Reading a nanobody's interface with a DUF732 protein

The surface this nanobody covers is a helical stretch rich in acidic side chains, next to a loop dotted with glycines and tyrosines. It belongs to the target, a DUF732 domain-containing protein from Actinomycetes. All structures and binding effects here are model predictions, and experiments might show otherwise.

Target: MRRHATTVAVLLAAGLALAGCSNSSDTADAKPSPSKTVDKKETFLTAARAAGFKSWIEKPPSDDELADFPSEWCTALNEGHSVDWLFNEGGLYPYGTDWGTKKPEAYQLLVMGVKVYCPKHEGQVKEELRATGEY

Starting nanobody: EVQLVESGGGLVQAGGSLRLSCAASGFTISDASLYWYRQAPGKEREWVAAIMRSGLINYADSVKGRFTISRDNSKNTVYLQMNSLKPEDTAVYYCNVHKLVSDTLPRYYWGQGTQVTVSS

A model of the two together, with the target as the first chain:
């Protein structure tokens, strides 16, 4: 009588249909989100760079330096400050140690930042700038 | 809760020096832009100096070259070194931070101020 129970039928049937799939779906659906909250910094920086300001050709601001300003502008506007205050008494004119922005460029940059970060102030800001005769 | 406490004010002769401190609690100062303002009697509060999140530093023209803003992240403290003081620097000095509590409610936070008096 023969007793042949040799079965080490092992495994290897498995767990492949898993892990790798879940992460790739995020990549395939990586369309730009329309949410301003998620994209505010990137949206602002993209617009600012695309403006092609001549003042930034030789010595451009870093992304971190440039991104300092739009939230600070919006906070000051929410507190009831004018554009004139922002750029004079408020210390929020867009410049740094080794880079600057000419006033017409700074006005455009302010409007870009306000449009993205605090759009409710866009109308007020544009009206104030047009009243100066320099926008 | 955000709190700012100024210290280091006092009476000093013209040409003298003082160092102001602003101890912060309830937030990390490296994540924020911090400002010094001052208010003389009968005047509006005016900006003096800023150290921004990126480390960018700016000064009002009236103090440039005499005042130095700095921060020590390990102590969560901002400083204002004031040299070559003039009688027109006499004011209450305030530390200020803009901290977004949420996307819908950005806020200014102020300390109680420290008096600086410069005698001629």
């Amino acid at each position: 009588m023969r007793r042949h129970a040799t079965t080490v039928a092992v495994l290897l049937a498995a767990g492949l249909a898993l892990a790798g799939c879940s992460n790739s779906s995020d990549t395939a659906d990586a369309k730009p989100s329309p949410s301003k909250t998620v994209d505010k910094k990137e949206t602002f920086l993209t617009a600012a760079r695309a403006a092609g300001f001549k003042s930034w050709i030789e010595k451009p601001p870093s992304d971190d330096e440039l991104a300092d300003f739009p939230s600070e502008w919006c906070t000051a506007l929410n507190e009831g400050h004018s554009v004139d205050w922002l750029f004079n008494e408020g210390g929020l004119y867009p410049y740094g140690t080794d880079w600057g922005t000419k006033k017409p460029e700074a006005y455009q940059l302010l409007v870009m930042g306000v449009k993205v970060y605090c759009p409710k102030h866009e109308g007020q800001v544009k009206e104030e700038l047009r009243a100066t005769g320099e926008y | 809760e955000v709190q700012l406490v100024e210290s280091g004010g006092g009476l000093v002769q013209a040409g003298g020096s003082l160092r102001l401190s602003c101890a912060a609690s309830g937030f990390t100062i490296s994540d924020a832009s911090l400002y010094w303002y001052r208010q003389a009697p009968g005047k509006e509060r005016e900006w003096v100096a800023a150290i921004m999140r990126s480390g960018l530093i700016n000064y009002a023209d009236s103090v440039k070259g005499r005042f130095t803003i700095s921060r020590d992240n390990s102590k969560n403290t901002v400083y204002l070194q004031m040299n070559s003081l003039k009688p027109e620097d006499t004011a209450v000095y305030y530390c200020n931070v803009h901290k977004l509590v949420s996307d819908t409610l950005p806020r200014y936070y102020w300390g109680q101020g420290t008096q600086v008096t410069v005698s001629s």

Numbering runs sequentially along each chain, not by an antibody scheme. Changes are always in the nanobody, and target residues are marked as such. Each mutant is built on and compared with the working design, the best so far, which stays in place unless a mutant beats it.

Q: Would you expect S54Q to destabilise the complex?

A: Yes, it is predicted to be greatly destabilised. Ser54 in CDR2 lies against target Asp64 and hydrogen-bonds to target Asp68 through both side chain and backbone. With glutamine, no reliable binding arrangement emerges. The longer side chain probably cannot fit such a short-range link.

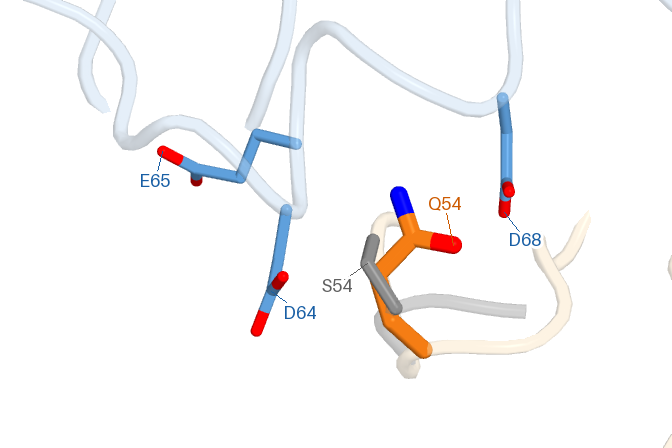
S54Q beside target Asp64, Glu65 and Asp68, with the old side chain gray, the new one orange and target residues blue. Throughout, dashed lines are the polar contacts of just the one model drawn; the text goes by what most predictions agree on, which may be fewer bonds.

Q: Is the effect of S33R+N58F on affinity positive, negative or null?

A: Strongly negative, by prediction. Ser33 in CDR1 only grazes target Glu72, while Asn58 in CDR2 rests on target Tyr95. Both replacements are much bulkier, but the mutant's placement is too uncertain to blame either.

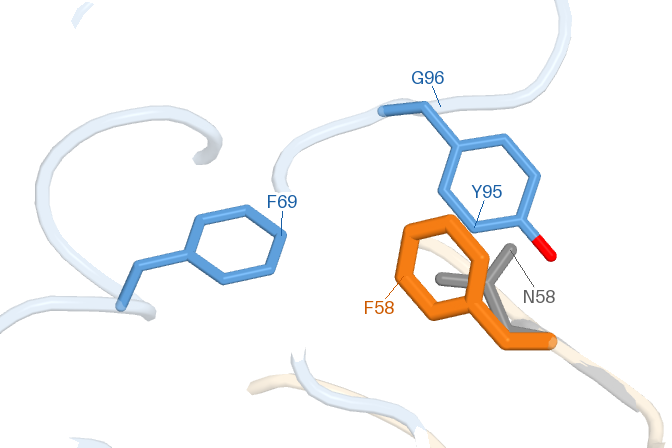
N58F laid onto the earlier design's pose, near target Phe69, Tyr95 and Gly96.

Q: Should I prioritize Y35S+L56P when choosing binders to make?

A: No, predicted binding falls steeply. Tyr35 in CDR1 hydrogen-bonds to target Glu72 and touches target Leu92, and Leu56 in CDR2 covers target Glu65, Phe69 and Gly96. The mutant has no dependable modelled position. Serine may be too short, and proline may distort the loop.

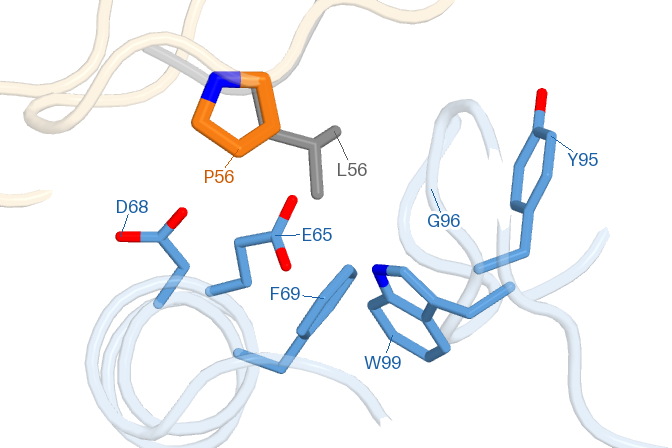
L56P laid onto the earlier design's pose, near target Glu65, Phe69 and Gly96.

Q: Is the interaction likely to be reinforced by S54G+L56I?

A: No, it is likely badly undermined, and the nanobody cannot be placed with confidence. Glycine removes the hydroxyl that bonds to target Asp68, while isoleucine branches closer to the backbone than leucine and may sit poorly against target Phe69. Either could be responsible.

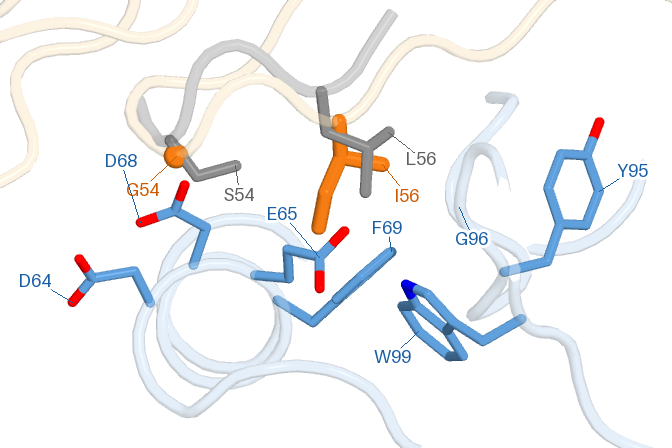
S54G+L56I with target Asp64, Glu65, Asp68 and Phe69.

Q: What verdict would you give Y35H+Y108W?

A: Neutral; predicted binding is about flat. His35 loses the hydrogen bond to target Glu72. In CDR3, Trp108 keeps tyrosine's contacts with target Thr75 and Glu79 and adds target Ala76 and His81. The broader ring may offset the loss, but the mutant is not kept.

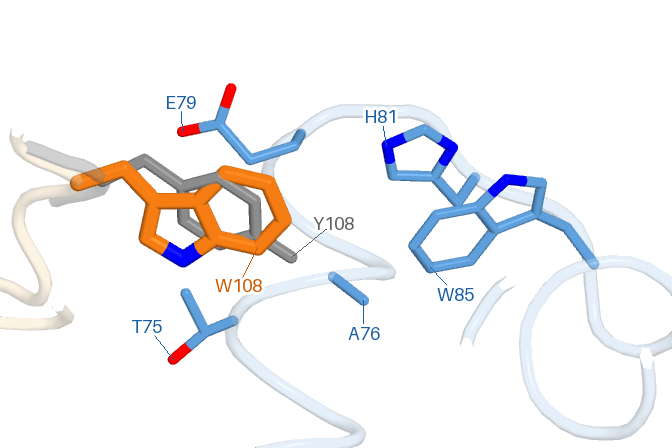
Y108W against target Thr75, Ala76, Glu79 and His81.

Q: Would you expect S33P+D103Y to destabilise the complex?

A: Yes, severely in the prediction, which finds no convincing fit. Ser33 merely brushes target Glu72 and Asp103 in CDR3 has no stable contact, so lost contacts explain little. Proline might bend CDR1 unfavourably, though it is not tested alone.

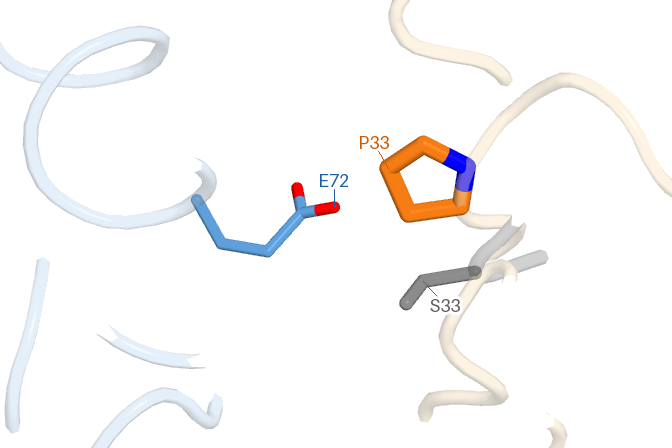
S33P near target Glu72.

Q: Is the effect of Y35H+Y108K positive, negative or null?

A: Negative for predicted affinity. His35 keeps the bond to target Glu72 this time but loses target Leu92. Lys108 forms a salt bridge with target Glu79, and nanobody Arg53 gains one with target Asp68. Since His35 with Trp108 holds level, position 108 seems better served by a ring than by a charge.

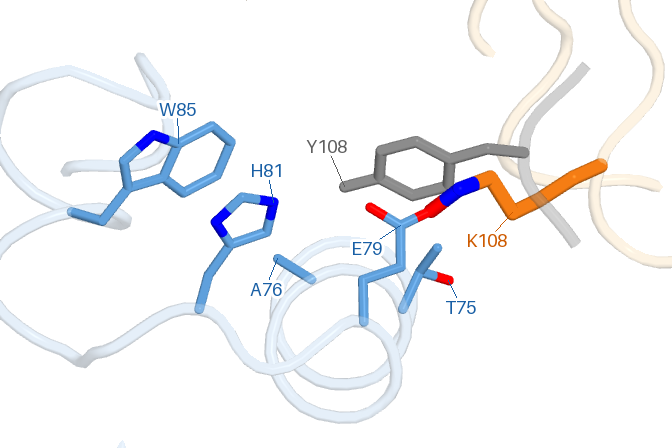
Y108K beside target Thr75 and Glu79.

Q: Should I prioritize R53Q?

A: No, computed binding falls. Arg53 in CDR2 lightly touches target Asp68, Ser71 and Glu72. Gln53 skims only Asp68, and nanobody Leu56 loses its contact with target Phe69. A positive charge near this acidic helix plausibly helps even without close contact.

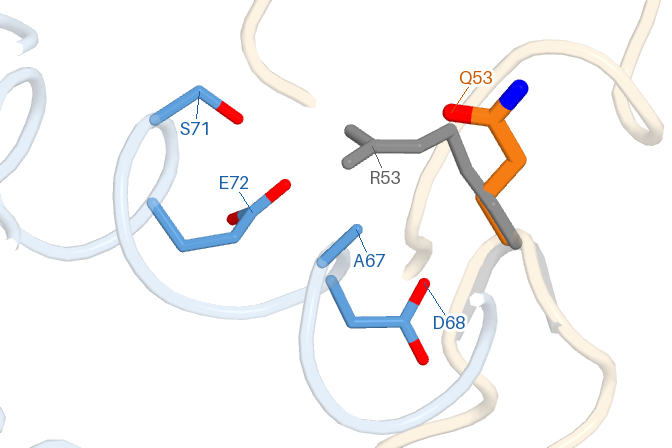
R53Q near target Asp68, Ser71 and Glu72.

Q: Is the interaction likely to be reinforced by L100F+L105N?

A: Yes, likely reinforced, and this becomes the working design. In CDR3, Leu100 hardly reaches target Thr75, whereas Phe100 lies against target Ser71 and Glu72. Position 105 has no lasting contact before or after. The ring covering the helix is the more visible explanation, but the two changes are not separated.

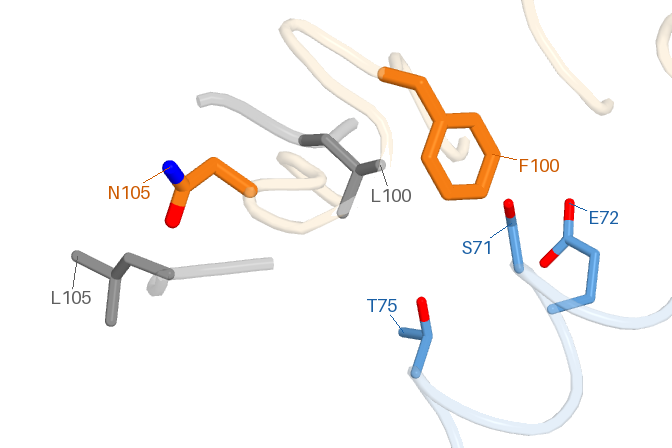
L100F+L105N with target Ser71, Glu72 and Thr75.

Q: What verdict would you give L56F?

A: Very unfavourable; modelled binding drops sharply. Phe56 touches target Tyr95 and Gly96 but gives up leucine's contacts with target Glu65 and Phe69. Nanobody Pro106 also leaves target Thr75, and new hydrogen bonds from nanobody Asn58 and Tyr108 do not compensate. This spot appears to need leucine's shape more than extra hydrophobic bulk.

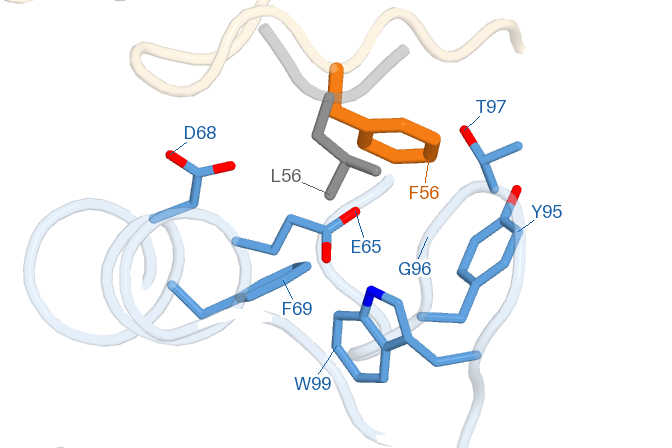
L56F among target Glu65, Phe69, Tyr95 and Gly96.

Q: Would you expect S54N+T104D to destabilise the complex?

A: Yes, the predicted loss is large, with no trustworthy binding geometry. Asparagine may crowd the spot where Ser54 meets target Asp64, Glu65 and Asp68. Thr104 in CDR3 only grazes target Lys40, and aspartate there adds negative charge against a largely acidic partner. Their shares are unknown.

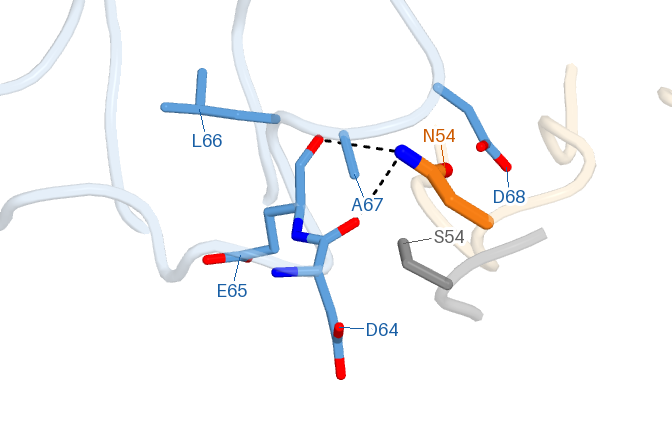
S54N beside target Asp64, Glu65 and Asp68.

Q: Is the effect of P106N positive, negative or null?

A: About null in the prediction, so it is not kept. Pro106 in CDR3 rests on target Thr75, which Asn106 scarcely touches. Nanobody Asp103 meanwhile gains contact with target Lys40, perhaps evening things out.

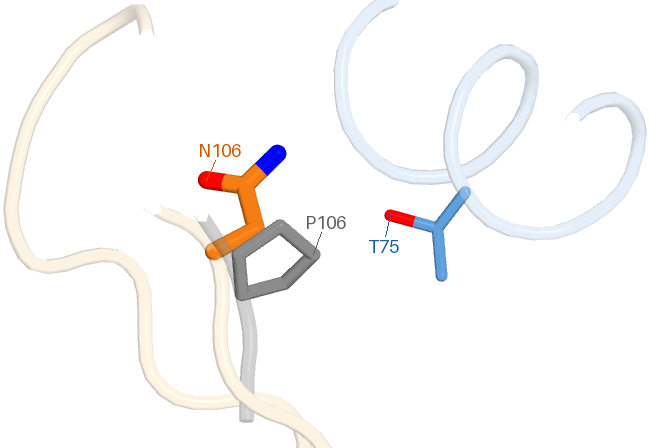
P106N near target Thr75.

Q: Should I prioritize I57Y+N58R?

A: Yes, predicted binding rises, and both changes join the working design. Asn58 touches target Tyr95 and bonds to its backbone. Arg58 also lies on target Phe69 and hydrogen-bonds to the backbone of target Gly91, Tyr93 and Tyr95. Nanobody Leu56 gains target Thr97, while nanobody Met52 loses Phe69. Tyr57 makes no steady contact, where isoleucine brushed Thr97. Arginine's reach and multiple donors suit a loop's exposed carbonyls, making it the likelier contributor, though it is not isolated.

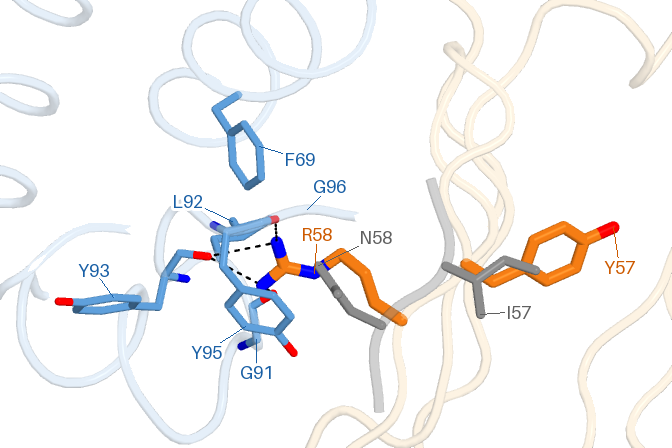
I57Y+N58R with target Phe69, Gly91, Tyr93 and Tyr95.

Q: Is the interaction likely to be reinforced by P106N on this working design?

A: Yes, likely reinforced, and it is carried forward. Here Pro106 is only just in touch with target Thr75, while Asn106 sits against it and forms a hydrogen bond, although nanobody Arg53 loses one to target Ser71. The same change was neutral earlier, so the CDR2 changes may have subtly repositioned the nanobody.

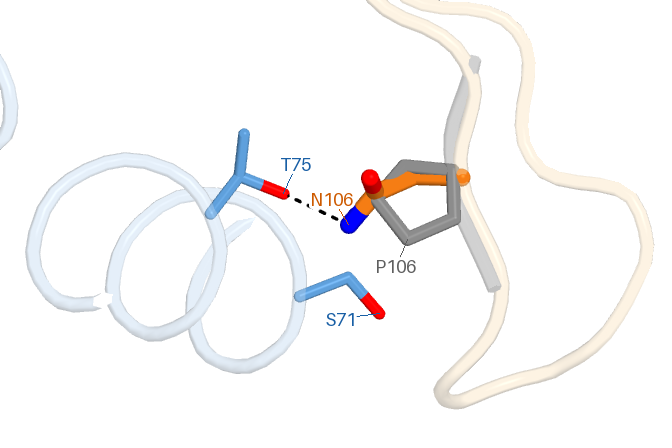
P106N near target Ser71 and Thr75, with the old binder laid onto the new pose.

Q: What verdict would you give M52R+T104M?

A: Strongly unfavourable for predicted binding. Arg52 in CDR2 keeps methionine's contact with target Asp68, adds target Phe69 and bonds to the backbone of target Gly91. Position 104 still just skims target Lys40. However, nanobody Leu56 loses target Gly96 and Thr97, and nanobody Phe100 loses target Ser71. A second arginine near Arg58 may disturb the surrounding fit.

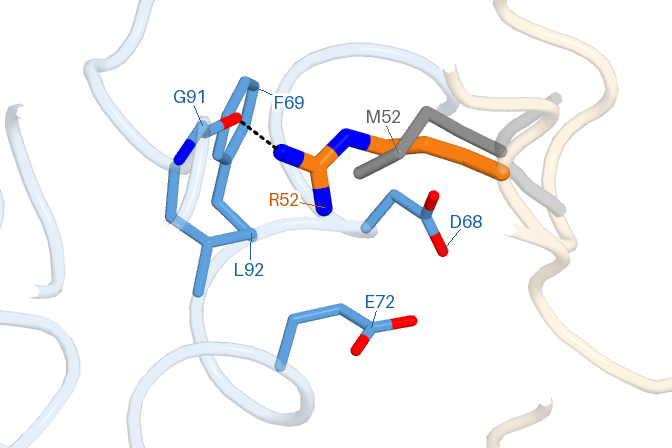
M52R near target Asp68, Phe69 and Gly91.

Q: Would you expect Y35R+R58Y to destabilise the complex?

A: Yes, it is likely much less stable. Arg35 trades tyrosine's hydrogen bond to target Glu72 for a salt bridge. Tyr58 touches target Tyr95 and Gly96 but lacks arginine's backbone bonds and its contact with target Phe69. The nanobody shifts, and its Leu56 and Phe100 both lose contacts. Giving up the hold on the target loop probably contributes.

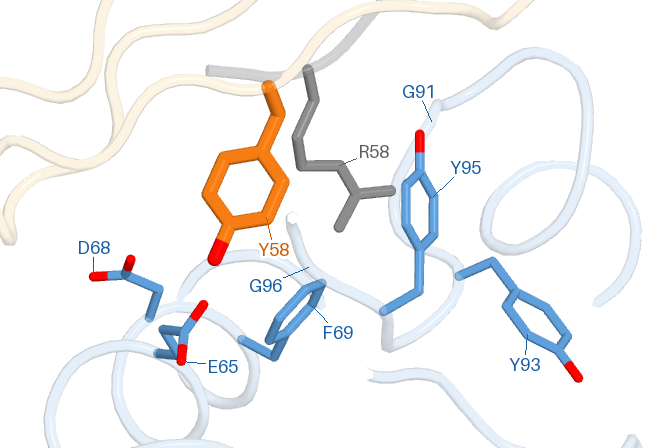
R58Y with target Phe69, Gly91, Tyr93, Tyr95 and Gly96.

Q: Is the effect of S54G+R107Y positive, negative or null?

A: Strongly negative, as modelled. Gly54 retains the backbone bond to target Asp68 but loses the side-chain bond and the contacts with target Asp64 and Glu65, and the nanobody moves. Position 107 in CDR3 has no consistent contact either way. The missing hydroxyl is the natural suspect, although removing a positive charge could also matter.

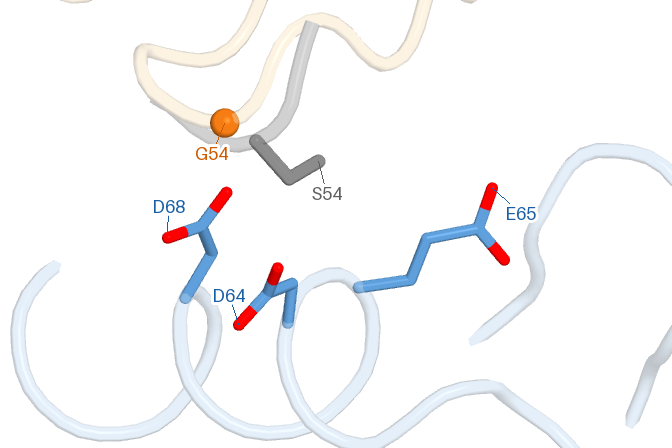
S54G beside target Asp64, Glu65 and Asp68.

The best design overall carries I57Y+N58R+L100F+L105N+P106N. It is predicted to bind far better than the start, with a confidently modelled interface.

Final nanobody: EVQLVESGGGLVQAGGSLRLSCAASGFTISDASLYWYRQAPGKEREWVAAIMRSGLYRYADSVKGRFTISRDNSKNTVYLQMNSLKPEDTAVYYCNVHKFVSDTNNRYYWGQGTQVTVSS

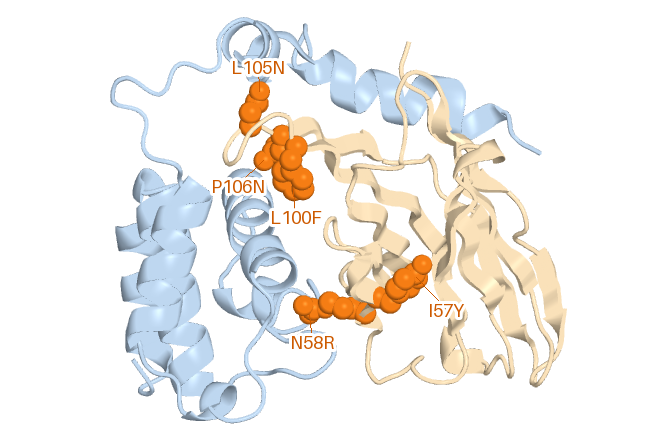
The final complex, with the target pale blue, the binder pale orange and side chains that differ from the start as orange spheres.

On the target's acidic helix, the predictions favor a small hydroxyl, Ser54, at target Asp68, with Met52 and a positive Arg53 nearby. Nanobody Ser33, Tyr35 and His98 supply hydrogen bonds to target Glu72. Aromatic rings at 100 and 108 cover the helix, and Asn106 bonds to target Thr75 once Tyr57 and Arg58 are present.

At the target's loop, they favor Leu56 for shape and Arg58 for backbone hydrogen bonds, while framework Tyr37 and Trp47 rest on target Trp85 and Gly90–Gly91 respectively.

They argue against replacing Ser54 or Leu56, since every mutant that does so fares far worse, and against neutralising Arg53. They also discourage adding positive charge just because the target is acidic: mutants with arginine at 33, 35 or 52, or lysine at 108, all lose predicted binding, though each carries a second change.